The starting design is an antibody Fv modelled against a bacterial stress protein, where it sits across a helical stretch and the loop that follows it. Every structure here is a prediction, and each binding outcome is inferred from those structures, with nothing measured.

Target sequence: MFRHIVLLAWTADATAEQKADAAAQLAKLPGAIPEIRHYEIGVDAGVNEGNHDLAVVADFDDVDGYLVYRDHPAHLAVITDYLKPILATRAAVQHQL

Starting design: VH: QVQLVESGGGVVRPGRSLRLSCAASGFTISDFTMNWVRQAPGKGLEWVAYIKRINGKKYYRDSVKGRFTISRDDSKNTLYLQMNSLRTEDTAVYYCARSDGGYRGGKWGQFGMDVWGLGTTVTVSS VL: DIVMTQSPLSLSVTPGEPASISCRSSQSVVEFGFINYLDWYLQKPGHSPQLLIYLNKFRASGVPDRFSGSGSGTEYTLKISRVEAEDVGVYYCMQSLDFPYTFGQGTKLEIK

Structure prediction before any mutation:
């Protein structure tokens, strides 16, 4: 199993509606991309200053499954339409399970 | 069968106005970001404006901002460019183009400007 | 504005030979570590532009696999593995990272 973890932080001018839309569109990806074996989205709980705003965890059979997801039209559309307009920073790590 | 057809170009004097139309067929215009791109005689391509699919937000290059207005009429499936206070440097062939169709319901739209019209010529001269 | 600079501005190619067109941006057009907001267009003589490559690596529908994009950051290359007579025209790169969207100045490809 191959795990992909992303942390996203929004720009200061992002509206609550834009943030909610971004999370909602990401949540639809498992229904469009069968290579996703496990998928979790979490909004930051607000406990510590400096945290990112949203976490995404996606699991795949292997790196090839991740690459299909990465370049999938549904994933690219979410990024370009919903993330890019409000994204300040992104961090990612990927590892074997 | 997907097609874009521009009209409304012509020869006008500086300071006058023109309204360009771009009629779409074979797809619903509101499902795509719609663009205007121009090409001056013997020159390269220059992006002019677009209206975004998702929120209808409009963006313009600085040289036309305040003079040009992009709009669409969903009931006519038509994109418009209102060009006021025309200048000689606005002389060009004007293309409309669709882009960024998104992904929904198992259907896939295209990234980039994947369908272009044939262009309509605007000449601004004294 | 992000300035896009193409080289060469023209080239003549013998049919069947490869061709490469370079596009340099004045600042990086990459986001998310893998999305290159760079498209390639071809304008054939007397025609409207047509999309060849979007996001630097995906071919538009109907574009042959002899066209490919490479590079990242500020340096991009369109490659044609074997030039055919139908490839004649002016090639443009365009960035869509930031407003205004901007094109390179164009590269004219001719057949020897």
């Amino acid at each position: 199993m191959f795990r992909h973890i992303v942390l996203l932080a929004w720009t200061a001018d992002a509206t609550a509606e834009q943030k909610a839309d971004a999370a909602a569109q990401l949540a639809k990806l498992p229904g469009a991309i069968p290579e996703i074996r496990h998928y979790e989205i979490g909004v930051d709980a607000g406990v510590n200053e400096g945290n990112h705003d949203l976490a995404v965890v996606a699991d795949f059979d292997d790196v090839d499954g991740y690459l299909v997801y990465r370049d999938h039209p549904a994933h690219l559309a979410v990024i370009t339409d919903y993330l890019k307009p409000i994204l300040a920073t992104r961090a990612a790590v990927q590892h074997q399970l | 069968q997907v097609q874009l057809v521009e009209s409304g170009g012509g020869v006008v004097r500086p300071g006058r106005s023109l309204r360009l139309s771009c009629a779409a067929s074979g797809f619903t215009i509101s499902d795509f970001t719609m663009n205007w791109v121009r090409q001056a005689p013997g020159k390269g391509l220059e992006w002019v404006a677009y209206i975004k699919r998702i929120n209808g937000k409009k963006y313009y290059r600085d040289s036309v901002k305040g003079r040009f207005t992009i709009s669409r009429d969903d009931s006519k499936n038509t994109l418009y460019l209102q060009m006021n206070s025309l200048r000689t440097e606005d002389t060009a062939v004007y293309y409309c183009a669709r882009s960024d169709g998104g992904y929904r319901g198992g259907k896939w739209g295209q990234f980039g400007m994947d369908v272009w019209g044939l262009g309509t010529t605007v000449t601004v001269s004294s | 504005d992000i300035v896009m600079t193409q080289s060469p501005l023209s080239l003549s190619v013998t049919p069947g030979e490869p061709a490469s067109i370079s596009c340099r941006s004045s600042q990086s057009v990459v986001e998310f570590g893998f999305i290159n907001y760079l498209d390639w267009y071809l304008q054939k003589p007397g025609h409207s532009p047509q999309l060849l490559i979007y996001l630097n690596k995906f071919r538009a529908s109907g574009v042959p696999d002899r066209f490919s994009g490479s590079g990242s950051g500020t340096e991009y290359t369109l490659k044609i593995s074997r030039v055919e007579a139908e490839d004649v025209g002016v090639y443009y790169c365009m960035q869509s990272l930031d407003f205004p969207y901007t094109f390179g100045q164009g590269t004219k490809l001719e057949i020897k």

Binder residues carry H: for the heavy chain or L: for the light chain, and target residues have no prefix. Numbering runs sequentially along each chain and follows no antibody scheme.

In CDR-H2, H:R53 forms a salt bridge with D81, while H:I54 lies against D81 and Y82. CDR-H3 covers H72, P73 and A74 with H:Y103, P73 with H:W108, and L76, A77 and T80 with H:F111. In CDR-L1, H:F111's neighbors on the target surface are L:F32, L:F34 and L:I35, which gather around I79, and L:Y37, which rests on T80 and K84. CDR-L2 meets D71 through L:K57 and L:F58, and in CDR-L3 the backbone of L:L97 hydrogen bonds to K84.

The first step, H:R53Y, replaces the arginine paired with D81. Predicted binding is improved, and the mutation is kept. The tyrosine both hydrogen bonds to D81 and lies against it. An exposed salt bridge competes with water, so a ring that covers the aspartate while still offering it a donor may be worth more.

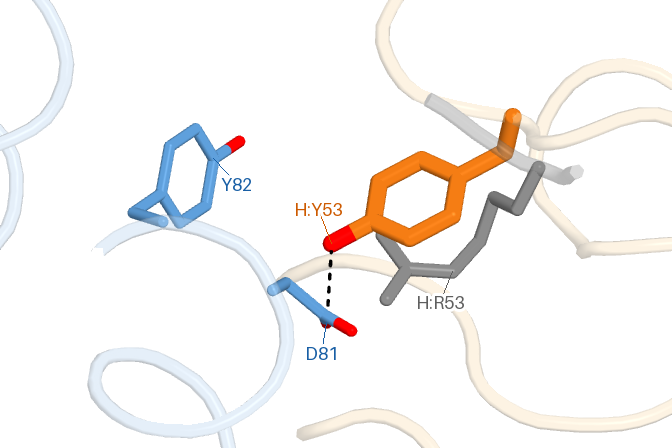
H:R53Y is shown near D81 and Y82, with the old side chain in gray, the new one in orange and target residues in blue. Here and below, any dashes link polar atoms that lie close in one sampled model; the text counts only contacts that most of the models share.

Next door, H:I54R puts a long, charged side chain where isoleucine touches D81 and Y82. This variant is predicted to bind far worse than the best design so far and is dropped. The arginine cannot be placed with confidence, so its contacts offer no explanation. A nearby aspartate does not seem to be reason enough to add a positive charge.

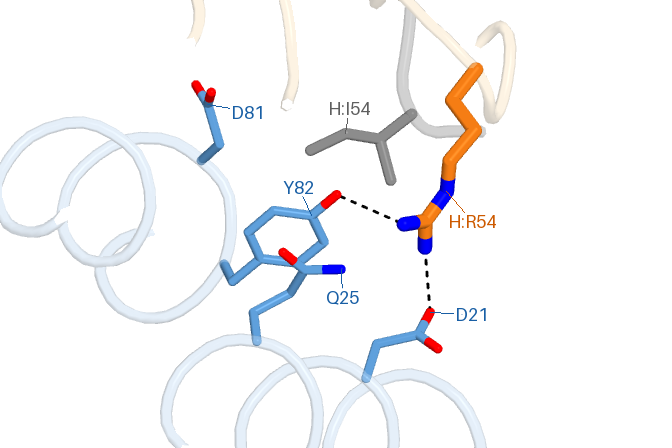
H:I54R is shown with target residues D21, Q25, D81 and Y82.

L:F32V shrinks a CDR-L1 ring that reaches L8, I79, L83, L87 and R90. Predicted binding is about the same, and phenylalanine stays. Valine retains I79 and R90, including a backbone hydrogen bond to the latter. Nearby, L:E31 gains contact with K84, while L:F34 loses L76 and I79. The ring's wider reach may add little, or these shifts may offset one another.

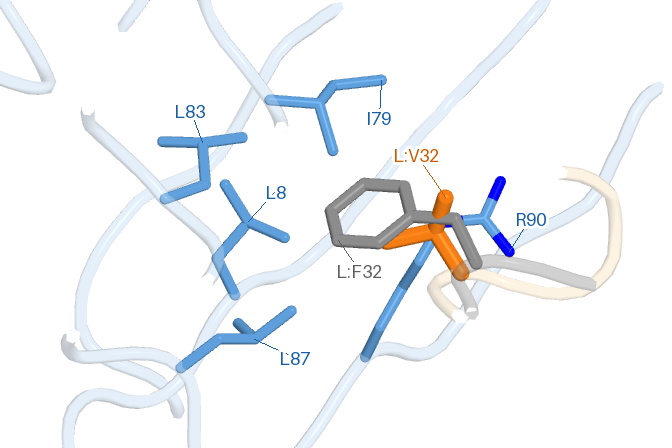
L:F32V is shown among target residues L8, I79, L83, L87 and R90.

H:K52F/H:G101S changes a residue in CDR-H2 and another in CDR-H3, neither in consistent contact with the target. The pair is predicted to stabilize the complex greatly, and both mutations are carried forward. H:F52 settles against D81 and P85, and H:S101 hydrogen bonds to D81. A close approach between the negative charges of H:D100 and D81, which arrived with H:R53Y, disappears, as does the contact of L:F58 with D71. Enclosing D81 more fully probably helps, though this step cannot divide the credit between the mutations.

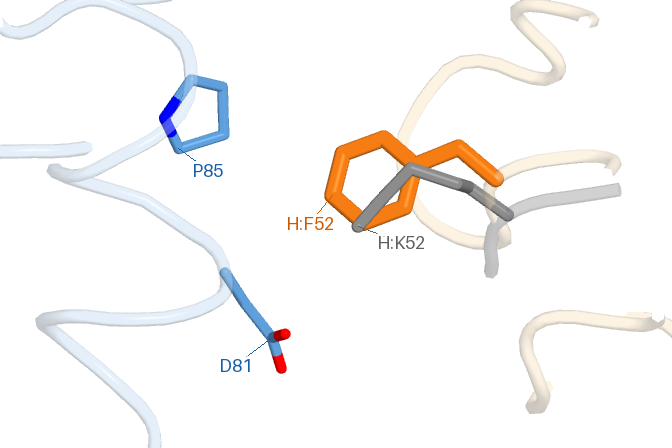
H:K52F is shown beside target residues D81 and P85.

L:Y37F removes the hydroxyl from a CDR-L1 tyrosine that now hydrogen bonds to T80 and touches both T80 and K84. The change is computed to be roughly neutral and is not adopted. Phenylalanine keeps only K84. That lysine also gains contact with L:F32 and loses a hydrogen bond to the L:S96 backbone. The bond to T80 may do little more than repay the cost of taking the hydroxyl out of water.

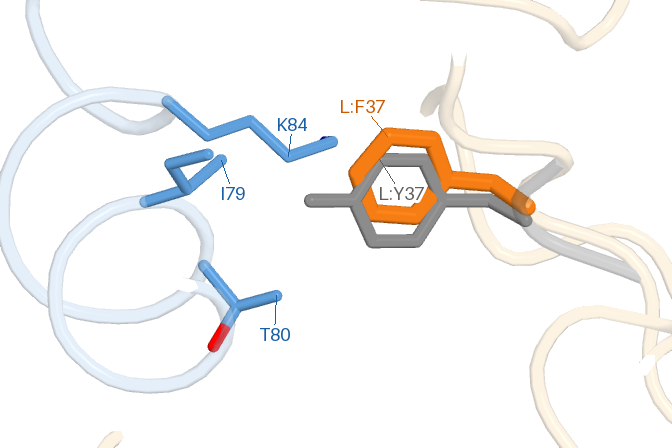
L:Y37F is shown with target residues I79, T80 and K84.

H:F52G/H:S101N removes the ring lying on D81 and P85 and enlarges the serine bonded to D81. Computed binding goes down, so the pair is set aside. Asparagine preserves the hydrogen bond and also presses against D81, but glycine makes no lasting contact. The missing ring is the likelier cause, although neither mutation is tested alone.

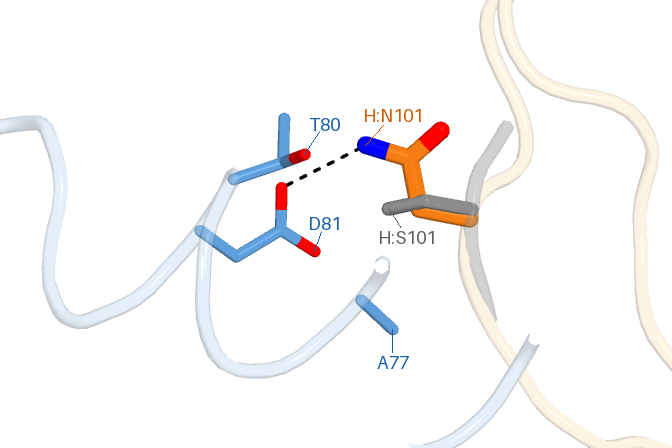
H:S101N is shown near target residues A77, T80 and D81.

H:I54M/L:K57Q alters the isoleucine on D81 and Y82 along with a CDR-L2 lysine that forms a salt bridge with D71 while sitting near the positive R70. Together they are predicted to destabilize the complex, and neither is kept. Methionine touches the same residues as isoleucine, but H:F52 loses P85. Glutamine removes the like-charge pairing with R70 yet only grazes D71. The cost could come from the lost salt bridge, the altered CDR-H2 packing, or both.

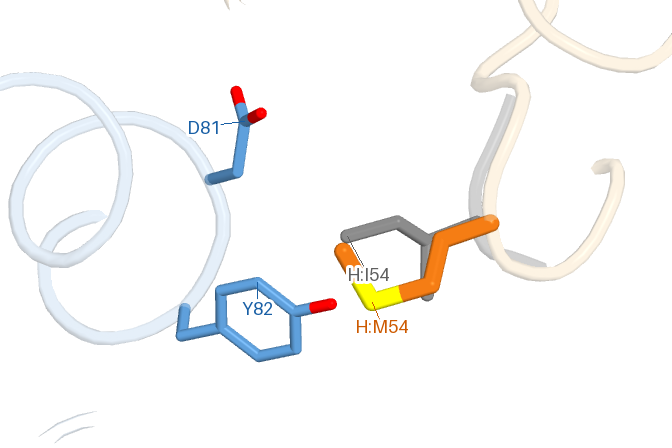
H:I54M is shown against target residues D81 and Y82.

H:F52V exchanges the ring on D81 and P85 for a small, branched side chain. Predicted binding is sharply reduced, and phenylalanine remains. Valine has no stable contact with the target, which suggests that hydrophobicity is of little use here without reach. Size is probably not the whole story, since the earlier pair containing glycine loses less.

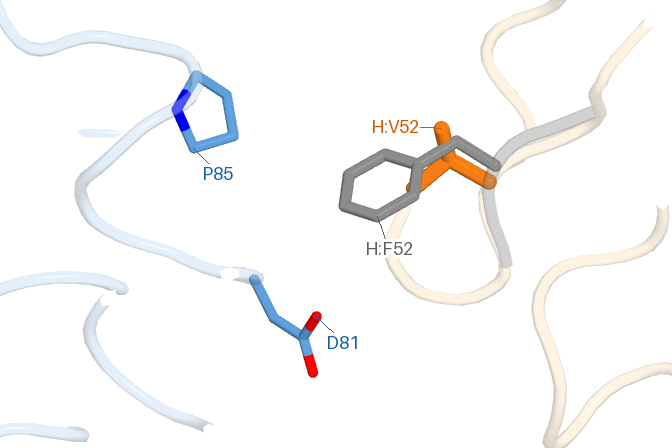
H:F52V is shown with target residues D81 and P85.

H:I54P/L:F58P places prolines in CDR-H2, where isoleucine meets D81 and Y82, and in CDR-L2, where phenylalanine meets L76. The combination is computed to be strongly unfavorable and is discarded. H:P54 holds only Y82, and L:P58 has no persistent partner. L:K57 also loses its salt bridge with D71 and its proximity to R70, while L:F34 loses I79. Proline restricts the backbone and lacks an amide hydrogen, so changed loop shapes could explain why the losses spread.

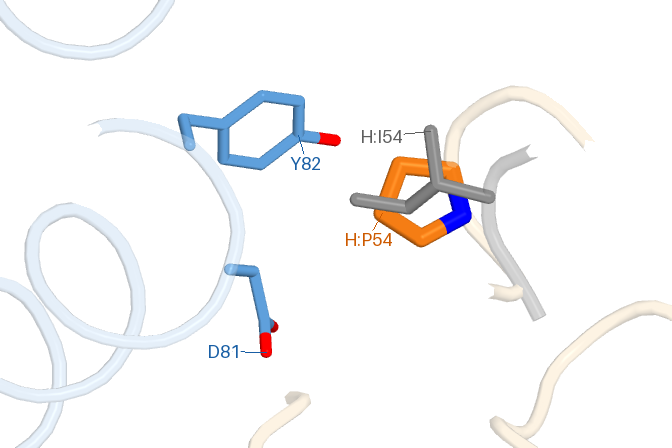
H:I54P is shown beside target residues D81 and Y82.

L:E31L replaces a CDR-L1 glutamate that only brushes L87. The variant is predicted to bind better and becomes the best design so far. Leucine lies against K84, although L:F32 gives up L83 and its backbone hydrogen bond to R90, and L:F34 gives up H75. Lysine has a long hydrocarbon stem beneath its charge, and covering that stem may be more useful than offering a glutamate that forms no salt bridge with it.

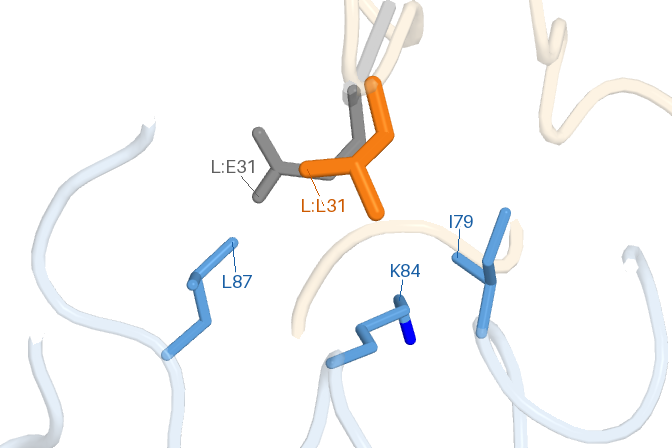
L:E31L is shown near target residues I79, K84 and L87.

H:F52Y adds a hydroxyl to the ring resting on D81 and P85. Computed binding goes down, and the mutation is left behind. Tyrosine hydrogen bonds to the backbone of D81 but no longer packs as phenylalanine does. Satisfying the hydroxyl may draw the ring off that surface, so a new hydrogen bond can come at a net cost.

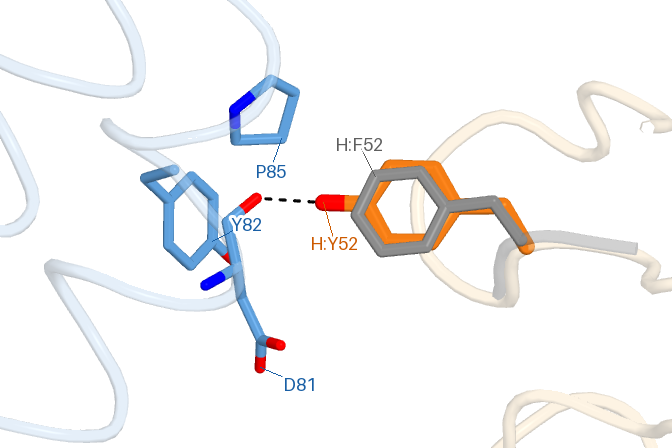
H:F52Y is shown with target residues D81, Y82 and P85.

L:F58Y/L:S96R changes the CDR-L2 ring on L76 and a CDR-L3 serine whose backbone hydrogen bonds to K84. Predicted binding is reduced, so both original residues stay. Tyrosine still touches L76 and arginine keeps the backbone bond, leaving the result unexplained by contacts. A new positive charge near K84 or a poorly satisfied hydroxyl might contribute.

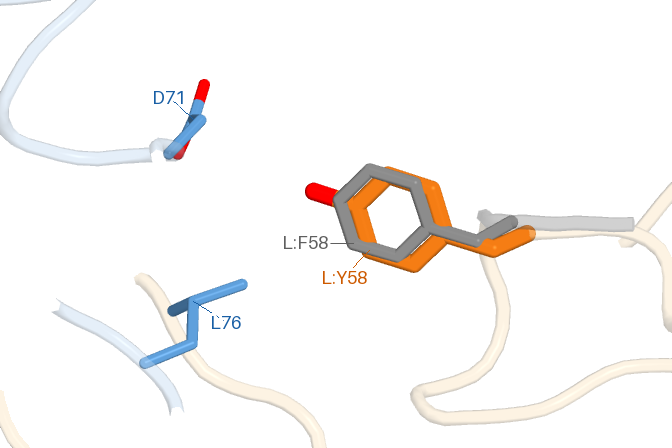
L:F58Y is shown beside target residues D71 and L76.

H:F52H substitutes a smaller, more polar ring for the one covering D81 and P85. It is predicted to destabilize the complex and is not retained. Histidine stays against D81 but misses P85, which suggests that nonpolar contact with the proline is part of what phenylalanine supplies.

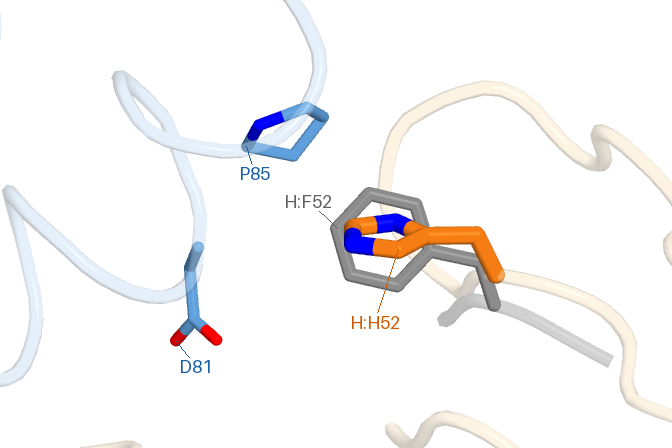
H:F52H is shown near target residues D81 and P85.

H:Q110E introduces a negative charge at a CDR-H3 position with no regular target contact. Predicted binding is essentially unchanged, and glutamine stays. Glutamate finds no partner on the target either, which probably explains why the charge matters so little.

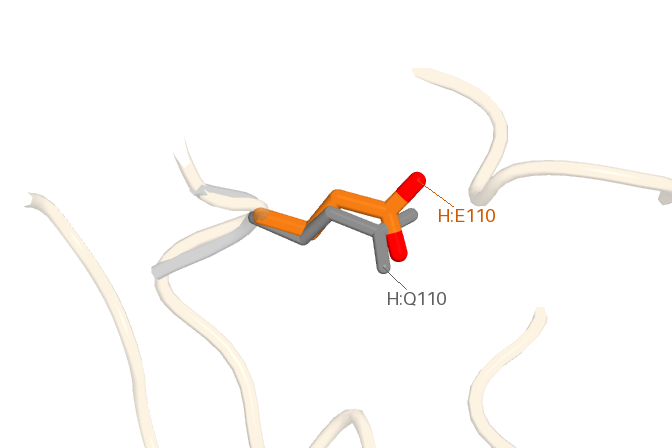
H:Q110E is shown with no target residue close enough to be drawn.

H:F52R trades the ring on D81 and P85 for a flexible, positive side chain. This variant is predicted to bind worse and is dropped. Like tyrosine, arginine hydrogen bonds to the D81 backbone in place of the original packing, and it forms no salt bridge. A polar link again seems a poor substitute for covering this surface.

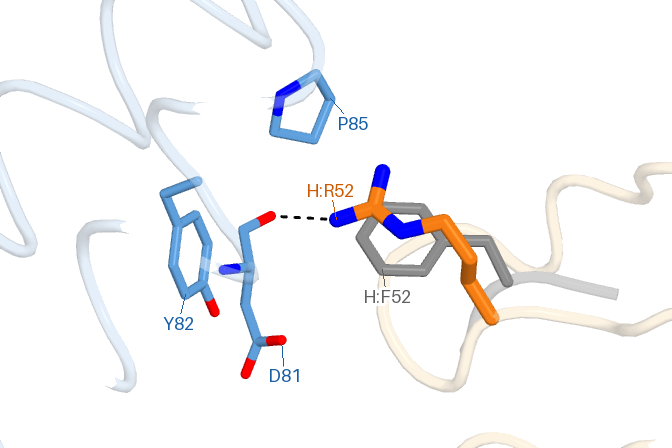
H:F52R is shown with target residues D81, Y82 and P85.

H:F52K/L:V29L restores the starting lysine in place of the ring on D81 and P85, and enlarges a CDR-L1 valine that does not engage the target. The pair is computed to be unfavorable, and neither mutation is taken up. Lysine only skims D81 and P85, while L:L29 remains out of contact, although L:F32 regains L83. Loss of the ring would fit the other results at H:52, but an effect of the leucine cannot be excluded.

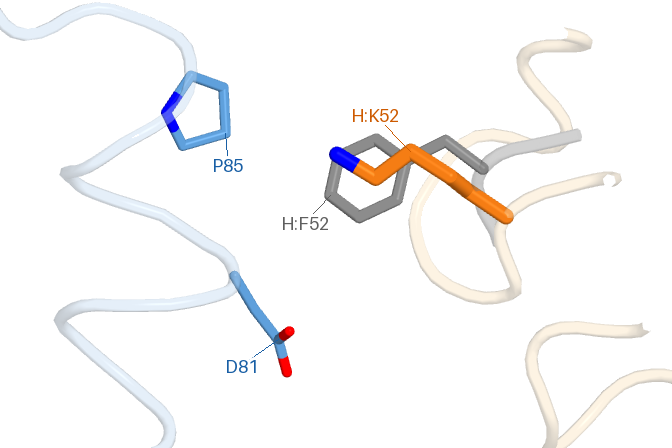
H:F52K is shown beside target residues D81 and P85.

The best design overall carries H:K52F/H:R53Y/H:G101S/L:E31L. It is predicted to bind far better than the start, and its interface is modelled with confidence.

Final design: VH: QVQLVESGGGVVRPGRSLRLSCAASGFTISDFTMNWVRQAPGKGLEWVAYIFYINGKKYYRDSVKGRFTISRDDSKNTLYLQMNSLRTEDTAVYYCARSDSGYRGGKWGQFGMDVWGLGTTVTVSS VL: DIVMTQSPLSLSVTPGEPASISCRSSQSVVLFGFINYLDWYLQKPGHSPQLLIYLNKFRASGVPDRFSGSGSGTEYTLKISRVEAEDVGVYYCMQSLDFPYTFGQGTKLEIK

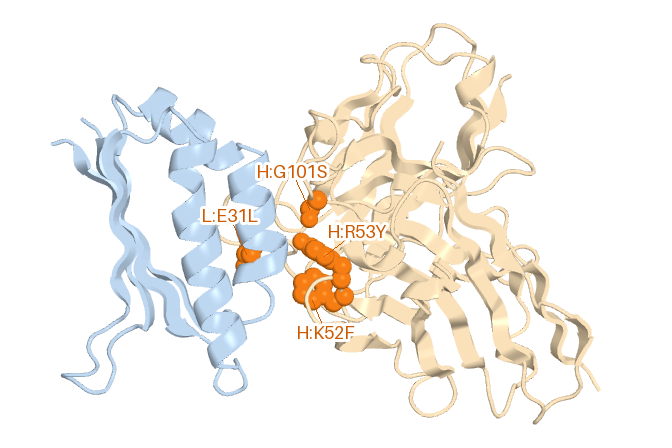
The whole final complex is shown with the target in pale blue, the binder in pale orange and side chains that differ from the start as orange spheres.

Against this target, the predictions favor surrounding D81 with close packing and uncharged hydrogen bond donors. Phenylalanine at H:52 spans D81 and P85, tyrosine at H:53 and serine at H:101 bond to the aspartate, and isoleucine at H:54 lies across D81 and Y82. The evidence is strongest at H:52, while the serine's contribution is never isolated. At K84, the predictions favor a nonpolar leucine over glutamate at L:31, alongside backbone hydrogen bonds from L:S96 and L:L97.

The rest of the modelled interface is largely aromatic or aliphatic, with H:W108, H:F111, L:I35 and L:F58 covering the helix from P73 to T80, and L:K57 pairing with D71. None of these is varied alone. Valine at L:32, phenylalanine at L:37 and glutamate at H:110 are each tolerated without a predicted gain. The predictions argue against small, polar or charged replacements at H:52 and against arginine at H:54. With less certainty about which mutation is responsible, they also disfavor the paired prolines in CDR-H2 and CDR-L2, H:I54M/L:K57Q and L:F58Y/L:S96R.